# Mutations in a minibinder against an ArsR/SmtB family transcription factor

The target is an ArsR/SmtB family transcription factor from Acidobacteriaceae, possibly one domain of it. Its site is largely helical, with aromatic and aliphatic side chains bordered by charged ones. All structures and binding outcomes here are model outputs, not measurements.

Target sequence: MPGCEGRDALMNSMDELRAVQIARAFCDHTRFLIYKHIAELNEMRCQDICLGTSVCASTVSHHLKVLSESGLIESRREGQGVYYRTVPNSLRAYWRYLRMLESEGRPLRKISTATRRVPPAVQH

Starting binder, 91 residues: GESEIRRFWRLLFALFERILESDEDDEKTFIRFQAFNHAFLFAVAYAYGEIDEDNFRHAEYYLEELEESDEDRELARELREAMRRLRRRRS

Predicted starting complex, target first:
Amino acid sequence: MPGCEGRDALMNSMDELRAVQIARAFCDHTRFLIYKHIAELNEMRCQDICLGTSVCASTVSHHLKVLSESGLIESRREGQGVYYRTVPNSLRAYWRYLRMLESEGRPLRKISTATRRVPPAVQH
Amino acid sequence: GESEIRRFWRLLFALFERILESDEDDEKTFIRFQAFNHAFLFAVAYAYGEIDEDNFRHAEYYLEELEESDEDRELARELREAMRRLRRRRS
């Protein structure tokens, strides 16, 4: 195997990258509030989010982009409107990854190699 | 060492369990979640041989706020100290 366990090592690497992306997406107070509002109301337009959070449209659009790129929300078009909703599988995958770390009781990657590079940076 | 890293993760997951057990979406739950996410990101960088000073500072900020709560005081203190021990061991 090229340096790692085949399929399992590849899947673990992607799970870690996803978990980091999700954690970063939640590390902004306004962005977390936006996510929470979408989750509570099931589906929202950008204008509705602006009204519900008292945050201007350009800031809301930025946060929606970050949330979408992390996989926490998705959009769909219907007529002239764009609607956003949460993607529960993404949050569940995040919880599952954290549970796996807890049950194994080991630090990430430190045991296997000291020289491995940090995973590619997640866009903030 | 390894025992310090294991203690850190145990404490971090204790905070995680409190987040999951809360039925309230209140300010304390938000502060727990912020403290958790920043500490987790610090730990990921640490595992790759780096010190993420920004996430360290943000995690400390939210943990300090949790120390004002009777419910979280001791856990937050222990997690802060565990994080500081990891940071000090890095040259």

The binder initially meets the target mainly through its first two helices. Every mutation is in the binder, and each mutant is compared with the parent sequence, the best design up to that point.

## Arg6→Asn/Leu20→Asn/Phe33→Ile

Predicted binding is far worse than the parent's, and no reliable pose emerges. In the parent, Arg6 has no steady partner, Leu20 touches target Trp95, and Phe33 sits among target Phe26, Phe32 and Trp95. Polar asparagine and shorter, branched isoleucine may suit this aromatic surface poorly.

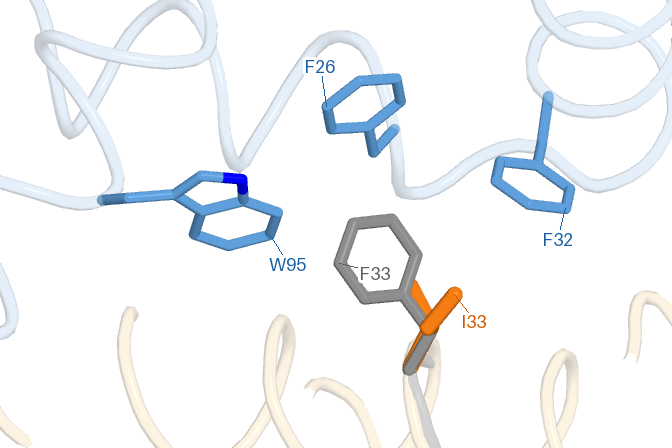
Phe33→Ile overlaid on the parent pose, with the old side chain gray, the new one orange, and target Phe26, Phe32 and Trp95 blue. The close-ups each come from a single predicted structure, whose polar contacts are dashed; the discussion ignores those that don't recur across predictions.

## Leu20→Ala/Phe40→Met/Ala47→Asp

The predicted change in binding is a large decrease, with no dependable pose. Parent Phe40 bridges target Ala19, Ala23, Tyr97 and Leu98, while Ala47 lacks a steady contact. Losing that ring and shortening Leu20 plausibly leaves hydrophobic surface uncovered.

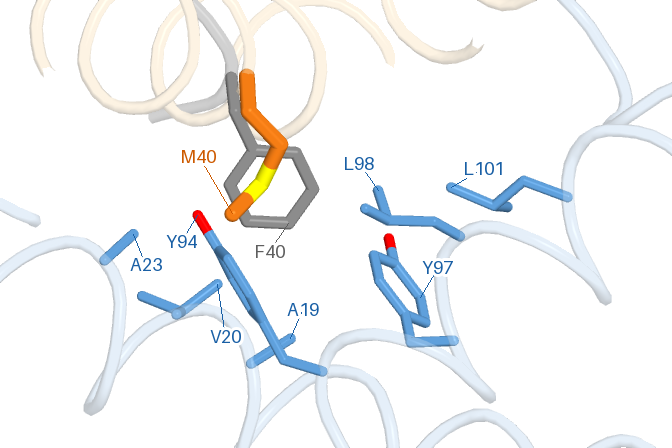
Phe40→Met near target Ala19, Ala23, Tyr97 and Leu98.

## Leu20→Ala/Phe33→Ile/Val44→Met

This mutant underperforms the parent in modelled binding, and its placement is uncertain. Both residues touching target Trp95 shrink, while Val44, against target Val20, lengthens. Any of these could disturb the fit.

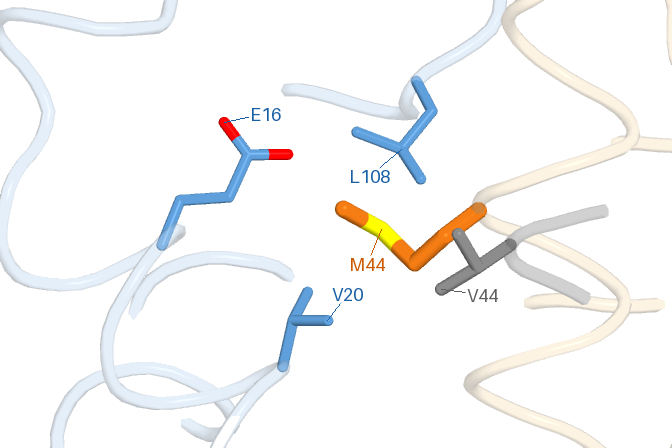
Val44→Met near target Glu16 and Val20.

## Arg6→Ser/Asn37→Ile

Against the parent, this mutant loses heavily on predicted affinity and has no trustworthy pose. Parent Asn37 touches target Ala23 and hydrogen-bonds to target Tyr94. Isoleucine cannot form that bond and may crowd the spot.

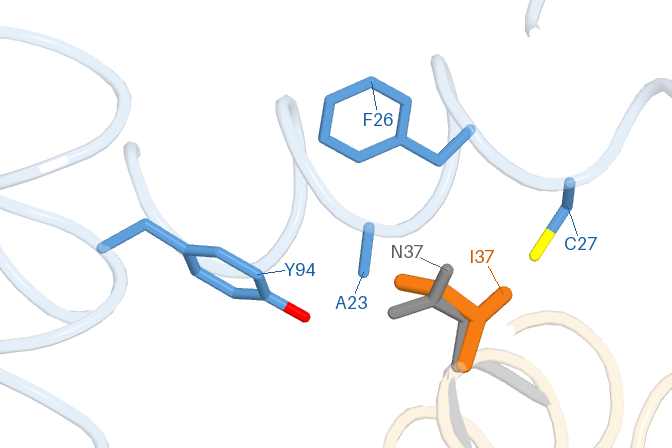
Asn37→Ile overlaid on the parent pose, near target Ala23 and Tyr94.

## Phe13→Ala/Leu41→Ala/Tyr48→Pro

The computed result is a large loss of binding, leaving the pose unresolved. Parent Phe13 touches target Leu98, Leu101 and Glu102; Leu41 covers target Val20, Ala23 and Arg24; and Tyr48 hydrogen-bonds to target Glu16. Proline removes that hydroxyl and may distort helix 2, but no mutation is isolated.

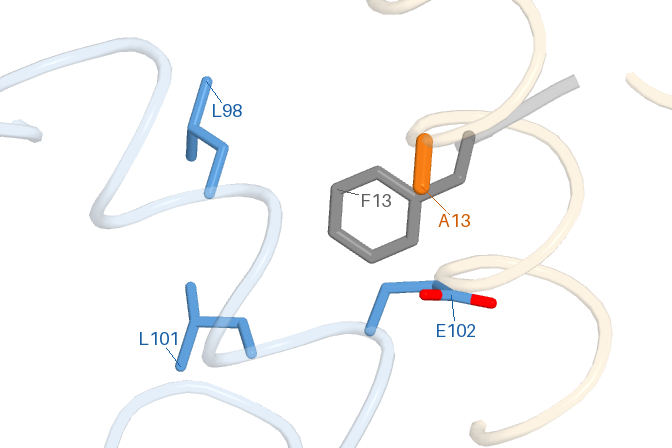
Phe13→Ala near target Leu98, Leu101 and Glu102.

## Leu20→Ser/Phe36→Trp/Phe40→Met

Predicted binding is much poorer than the parent's, without a credible pose. Phe36 and Phe40 both meet target Leu98 in the parent. Reshaping both, while placing polar serine beside target Trp95, probably disrupts the hydrophobic center.

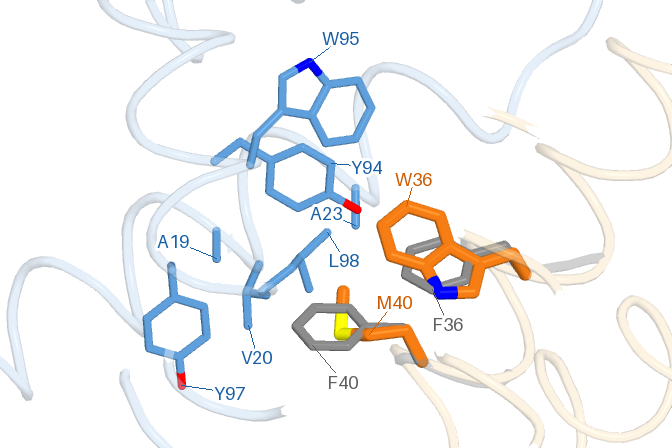
Phe40→Met and Phe36→Trp overlaid on the parent pose, near target Ala23, Tyr94, Tyr97 and Leu98.

## Asp25→Trp/Phe33→Ile/Ala47→Leu

Computed binding decreases, and the binder cannot be placed reliably. Tryptophan cannot keep the salt bridge from loop residue Asp25 to target Lys36, although it removes a like charge near target Glu40. The recurring Phe33→Ile could equally be responsible.

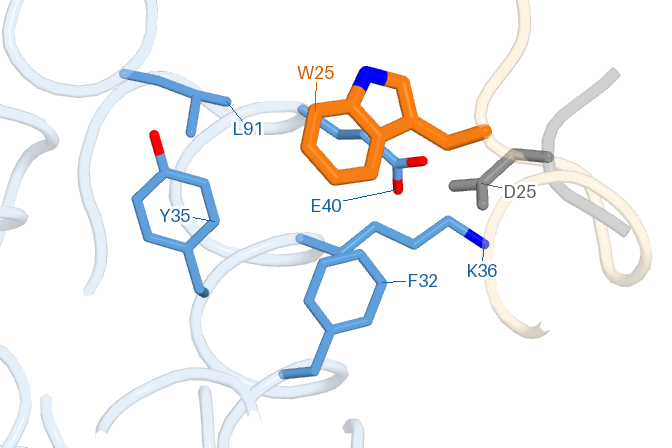
Asp25→Trp near target Lys36 and Glu40.

## Leu41→Gln/Tyr48→Asn

This mutant trails the parent in predicted binding, with an uncertain pose. Glutamine brings a polar amide to target Val20 and Ala23, and asparagine is probably too short to reach target Glu16 as tyrosine does.

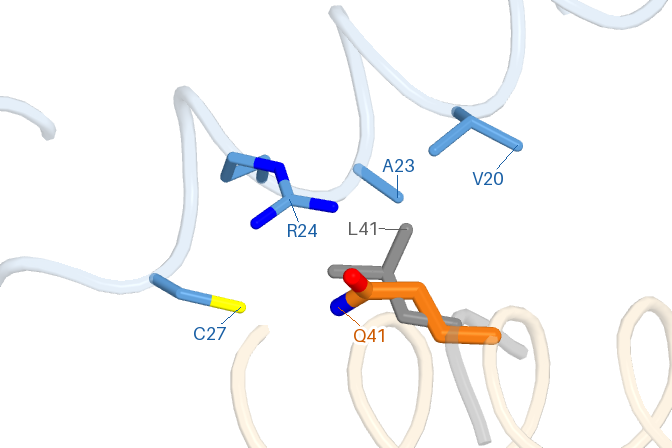
Leu41→Gln near target Val20, Ala23 and Arg24.

## Phe13→Asn/Phe30→Ser

The mutant loses to the parent on modelled affinity and yields no firm pose. Parent Phe30 rests against target His29 and Phe32, rings that serine can hardly cover. Asparagine may also be too polar beside target Leu98.

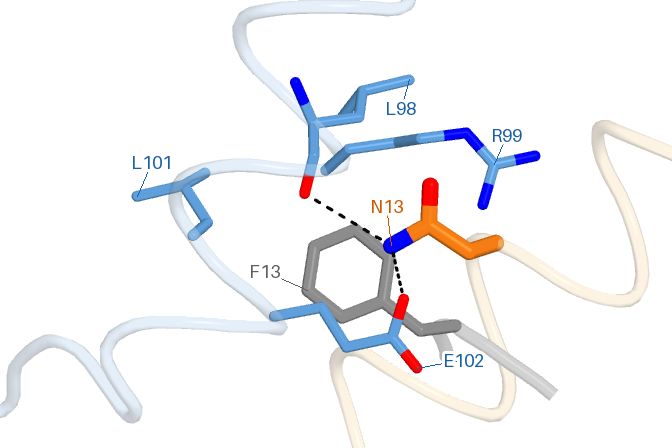
Phe13→Asn near target Leu98, Leu101 and Glu102.

## Phe13→Asp/Gln34→Pro/Val44→Arg

The predicted result is a large loss, again without a reliable pose. Charges replace side chains facing target Leu98 and Val20. Proline also removes the hydrogen bond from Gln34 to the backbone of target Phe26 and probably strains helix 2.

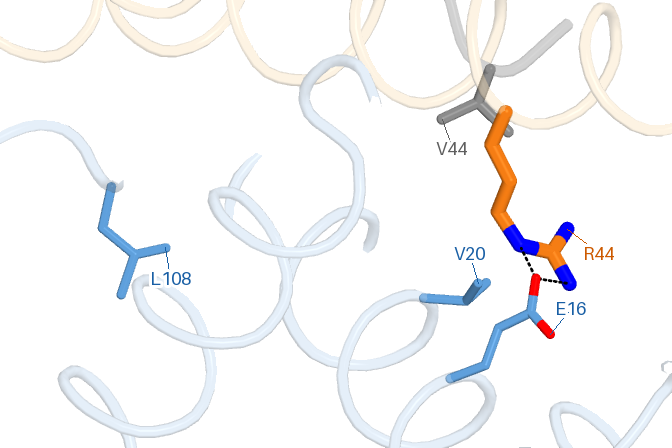
Val44→Arg near target Glu16 and Val20.

## Tyr46→Phe/Glu50→Arg

Predicted binding is better than the parent's. Position 46 has no steady contact before or after, and Arg50, in a loop, only grazes target Arg116 and Val118. Binder Phe16 gains contact with target Arg99, but these small differences do not clearly explain the gain. This mutant becomes the parent sequence.

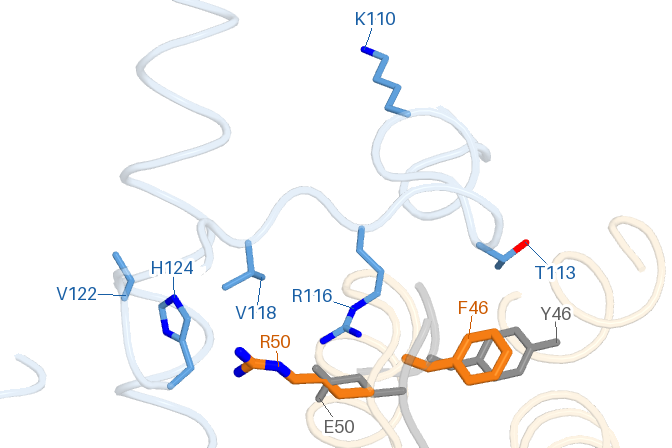
Glu50→Arg and Tyr46→Phe with target Arg116 and Val118.

## Trp9→Phe/Asp26→Arg/Val44→Ile

Modelled binding decreases sharply. The pose shifts, and position 9 trades target Pro107 and Leu108 for Leu101. Ile44 keeps target Val20 and adds Glu16. Arg26 forms a salt bridge with target Glu40 but approaches the like-charged Lys36, so a new ion pair does not guarantee a gain.

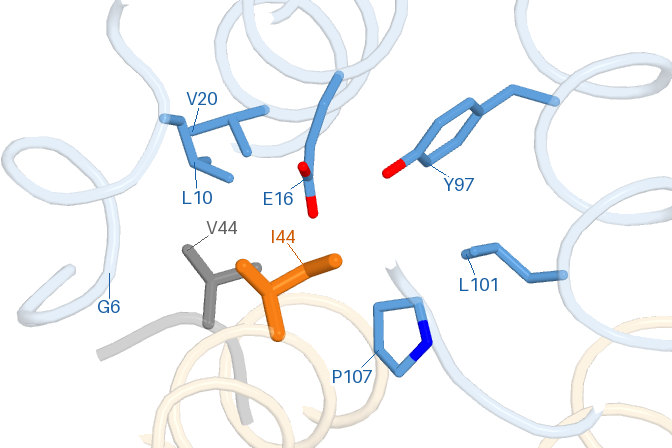
Val44→Ile near target Glu16 and Val20.

## Phe13→Ala/Asn37→Ser/Glu81→Ala

This mutant far outperforms the parent in predicted binding. Ala13 only brushes target Trp95, Leu98 and Arg99. Ser37 replaces the hydrogen bond to target Tyr94 with one to the backbone of target Ala23, and position 81 stays off the interface.

The pose shifts: binder Arg6 hydrogen-bonds to the backbone of target Ser103, and binder Trp9 and Arg10 reach target Glu102, while binder Glu17 loses its salt bridge to target Arg99. Smaller side chains may let the helices settle better, though none can be credited alone. All three mutations are carried forward.

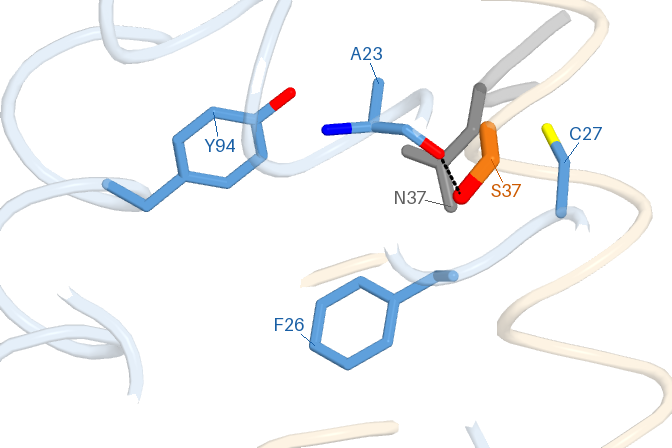
Asn37→Ser near target Ala23 and Tyr94.

## Arg6→Asn/His38→Leu

Against the new parent, this mutant loses heavily on computed affinity, with no dependable pose. Asparagine is probably too short for Arg6's reach to target Ser103 and Gly105. Leucine also replaces the histidine ring against target Cys27.

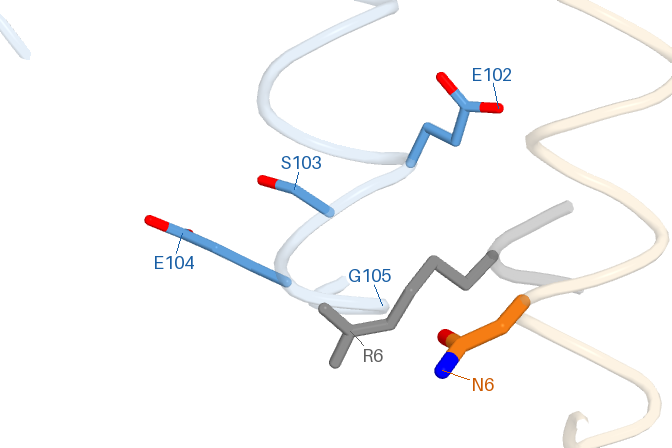
Arg6→Asn near target Ser103 and Gly105.

## Trp9→Phe/Phe16→Met/Asp25→Ser

The modelled result is a large loss of binding. Phe9 keeps target Leu101 but loses Glu102 and Gly105, while Met16 keeps target Tyr94 and Trp95 but loses Leu91 and Leu98. Binder Arg6 also loses its hydrogen bond. A new backbone hydrogen bond between Ser25 and target Lys36 apparently cannot offset the reduced coverage.

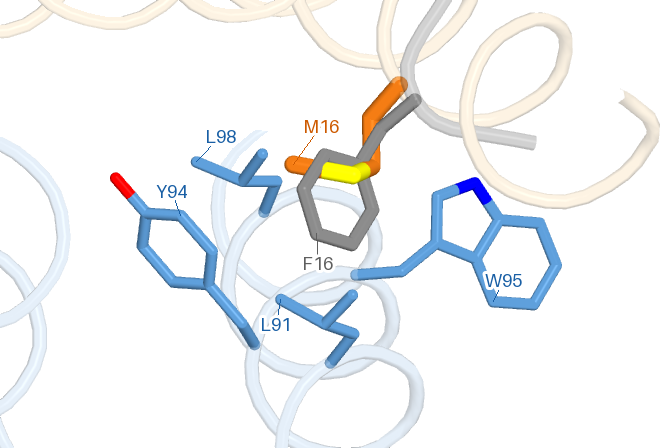
Phe16→Met near target Leu91, Tyr94, Trp95 and Leu98.

## Arg10→Asn/Phe30→Arg/Ser37→Ile

Predicted binding is far worse than the parent's, and the pose is unresolved. Position 10 loses its positive charge beside target Glu102, and position 30 its ring against target His29 and Phe32. Isoleucine cannot replace Ser37's side-chain hydrogen bonding and may again be too bulky.

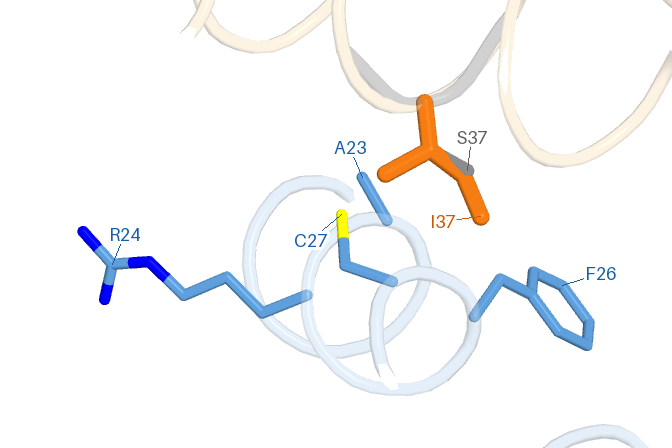
Ser37→Ile overlaid on the parent pose, near target Ala23 and Phe26.

## Arg10→Phe/Leu20→Phe/Ala47→Ile

Computed binding shows a large decrease. Phe10 still touches target Glu102 but cannot complement its charge. Phe20 keeps target Leu91 and trades Trp95 for Arg92, while Ile47 reaches target Pro107. Added hydrophobic bulk seems a poor substitute for the original fit.

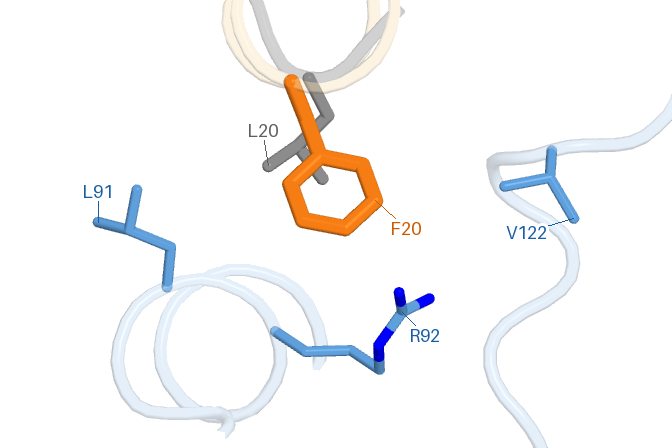
Leu20→Phe near target Leu91 and Arg92, with the parent binder overlaid on the new pose.

## Phe30→Gln/Leu41→Met/Val44→Met

This mutant falls far below the parent in predicted binding. Gln30 keeps both of its partners and hydrogen-bonds to target His29. Met41 loses target Arg24, and Met44 adds target Glu16. Elsewhere, binder Gln34 loses its bond to the backbone of target Phe26, and binder Phe40 leaves target Tyr97, suggesting that helix 2 sits less well.

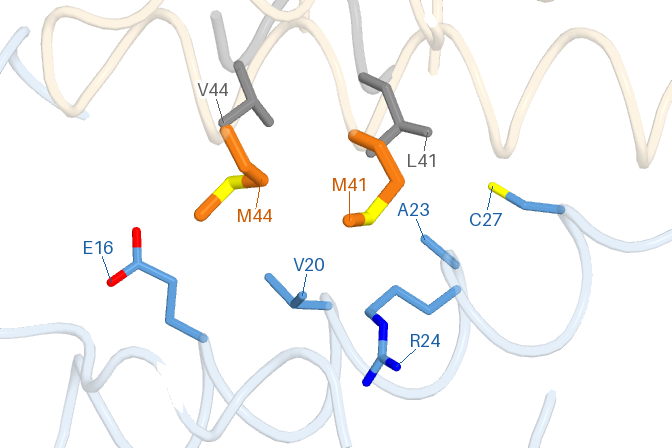
Leu41→Met and Val44→Met near target Glu16, Val20, Ala23 and Arg24.

## Thr29→Gln/Phe33→Met/Phe46→Tyr

The mutant wins on predicted affinity. Met33 keeps target Phe26 and Phe32, perhaps because a flexible chain adapts to those rings. Gln29, like threonine, only skims target Phe32, and the restored Tyr46 has no steady contact. Binder Arg10 gains a salt bridge with target Glu102, which may contribute, although binder Phe40 loses target Ala23. All three mutations are kept.

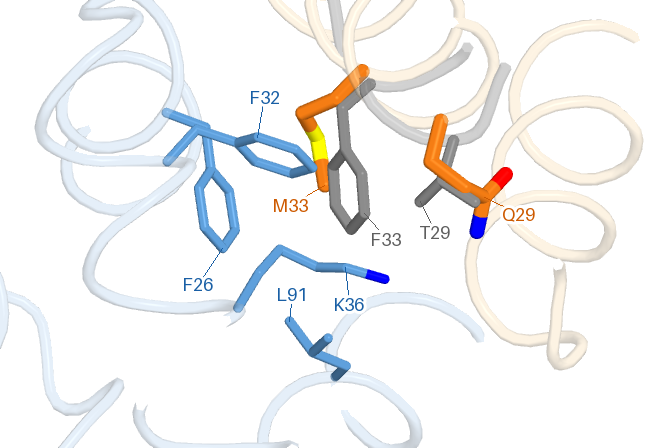
Phe33→Met and Thr29→Gln near target Phe26 and Phe32.

## The final design

This last mutant is the best overall, with a confidently modelled interface and much better predicted binding than the start. It carries Phe13→Ala/Thr29→Gln/Phe33→Met/Asn37→Ser/Glu50→Arg/Glu81→Ala.

Final sequence: GESEIRRFWRLLAALFERILESDEDDEKQFIRMQAFSHAFLFAVAYAYGRIDEDNFRHAEYYLEELEESDEDRELARELRAAMRRLRRRRS

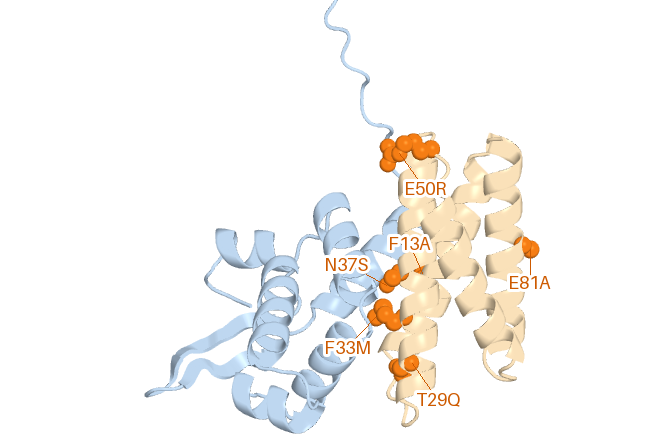
The final complex, with the target pale blue, the binder pale orange, and side chains that differ from the start as orange spheres.

## What the predictions favor

Because mutations came in groups, preferences at single positions are inferences. The predictions favor a hydrophobic center, with binder Phe16, Leu20, Phe36 and Phe40 covering target Leu91, Tyr94, Trp95, Tyr97 and Leu98. Binder Leu41 and Val44 suit target Val20, while binder Phe30 and Met33 suit the aromatic patch around target Phe32. Small residues fit at binder positions 13 and 37: alanine beside target Leu98 and serine beside target Ala23.

At the edges, the models favor binder Arg6, Trp9 and Arg10 around target Glu102, binder Gln34 bonding to the backbone of target Phe26, and binder Tyr48 bonding to target Glu16 and Arg106. They argue against prolines in helix 2, isoleucine at binder positions 33 and 37, polar replacements for the hydrophobic residues above, and extra bulk at binder positions 20 and 44.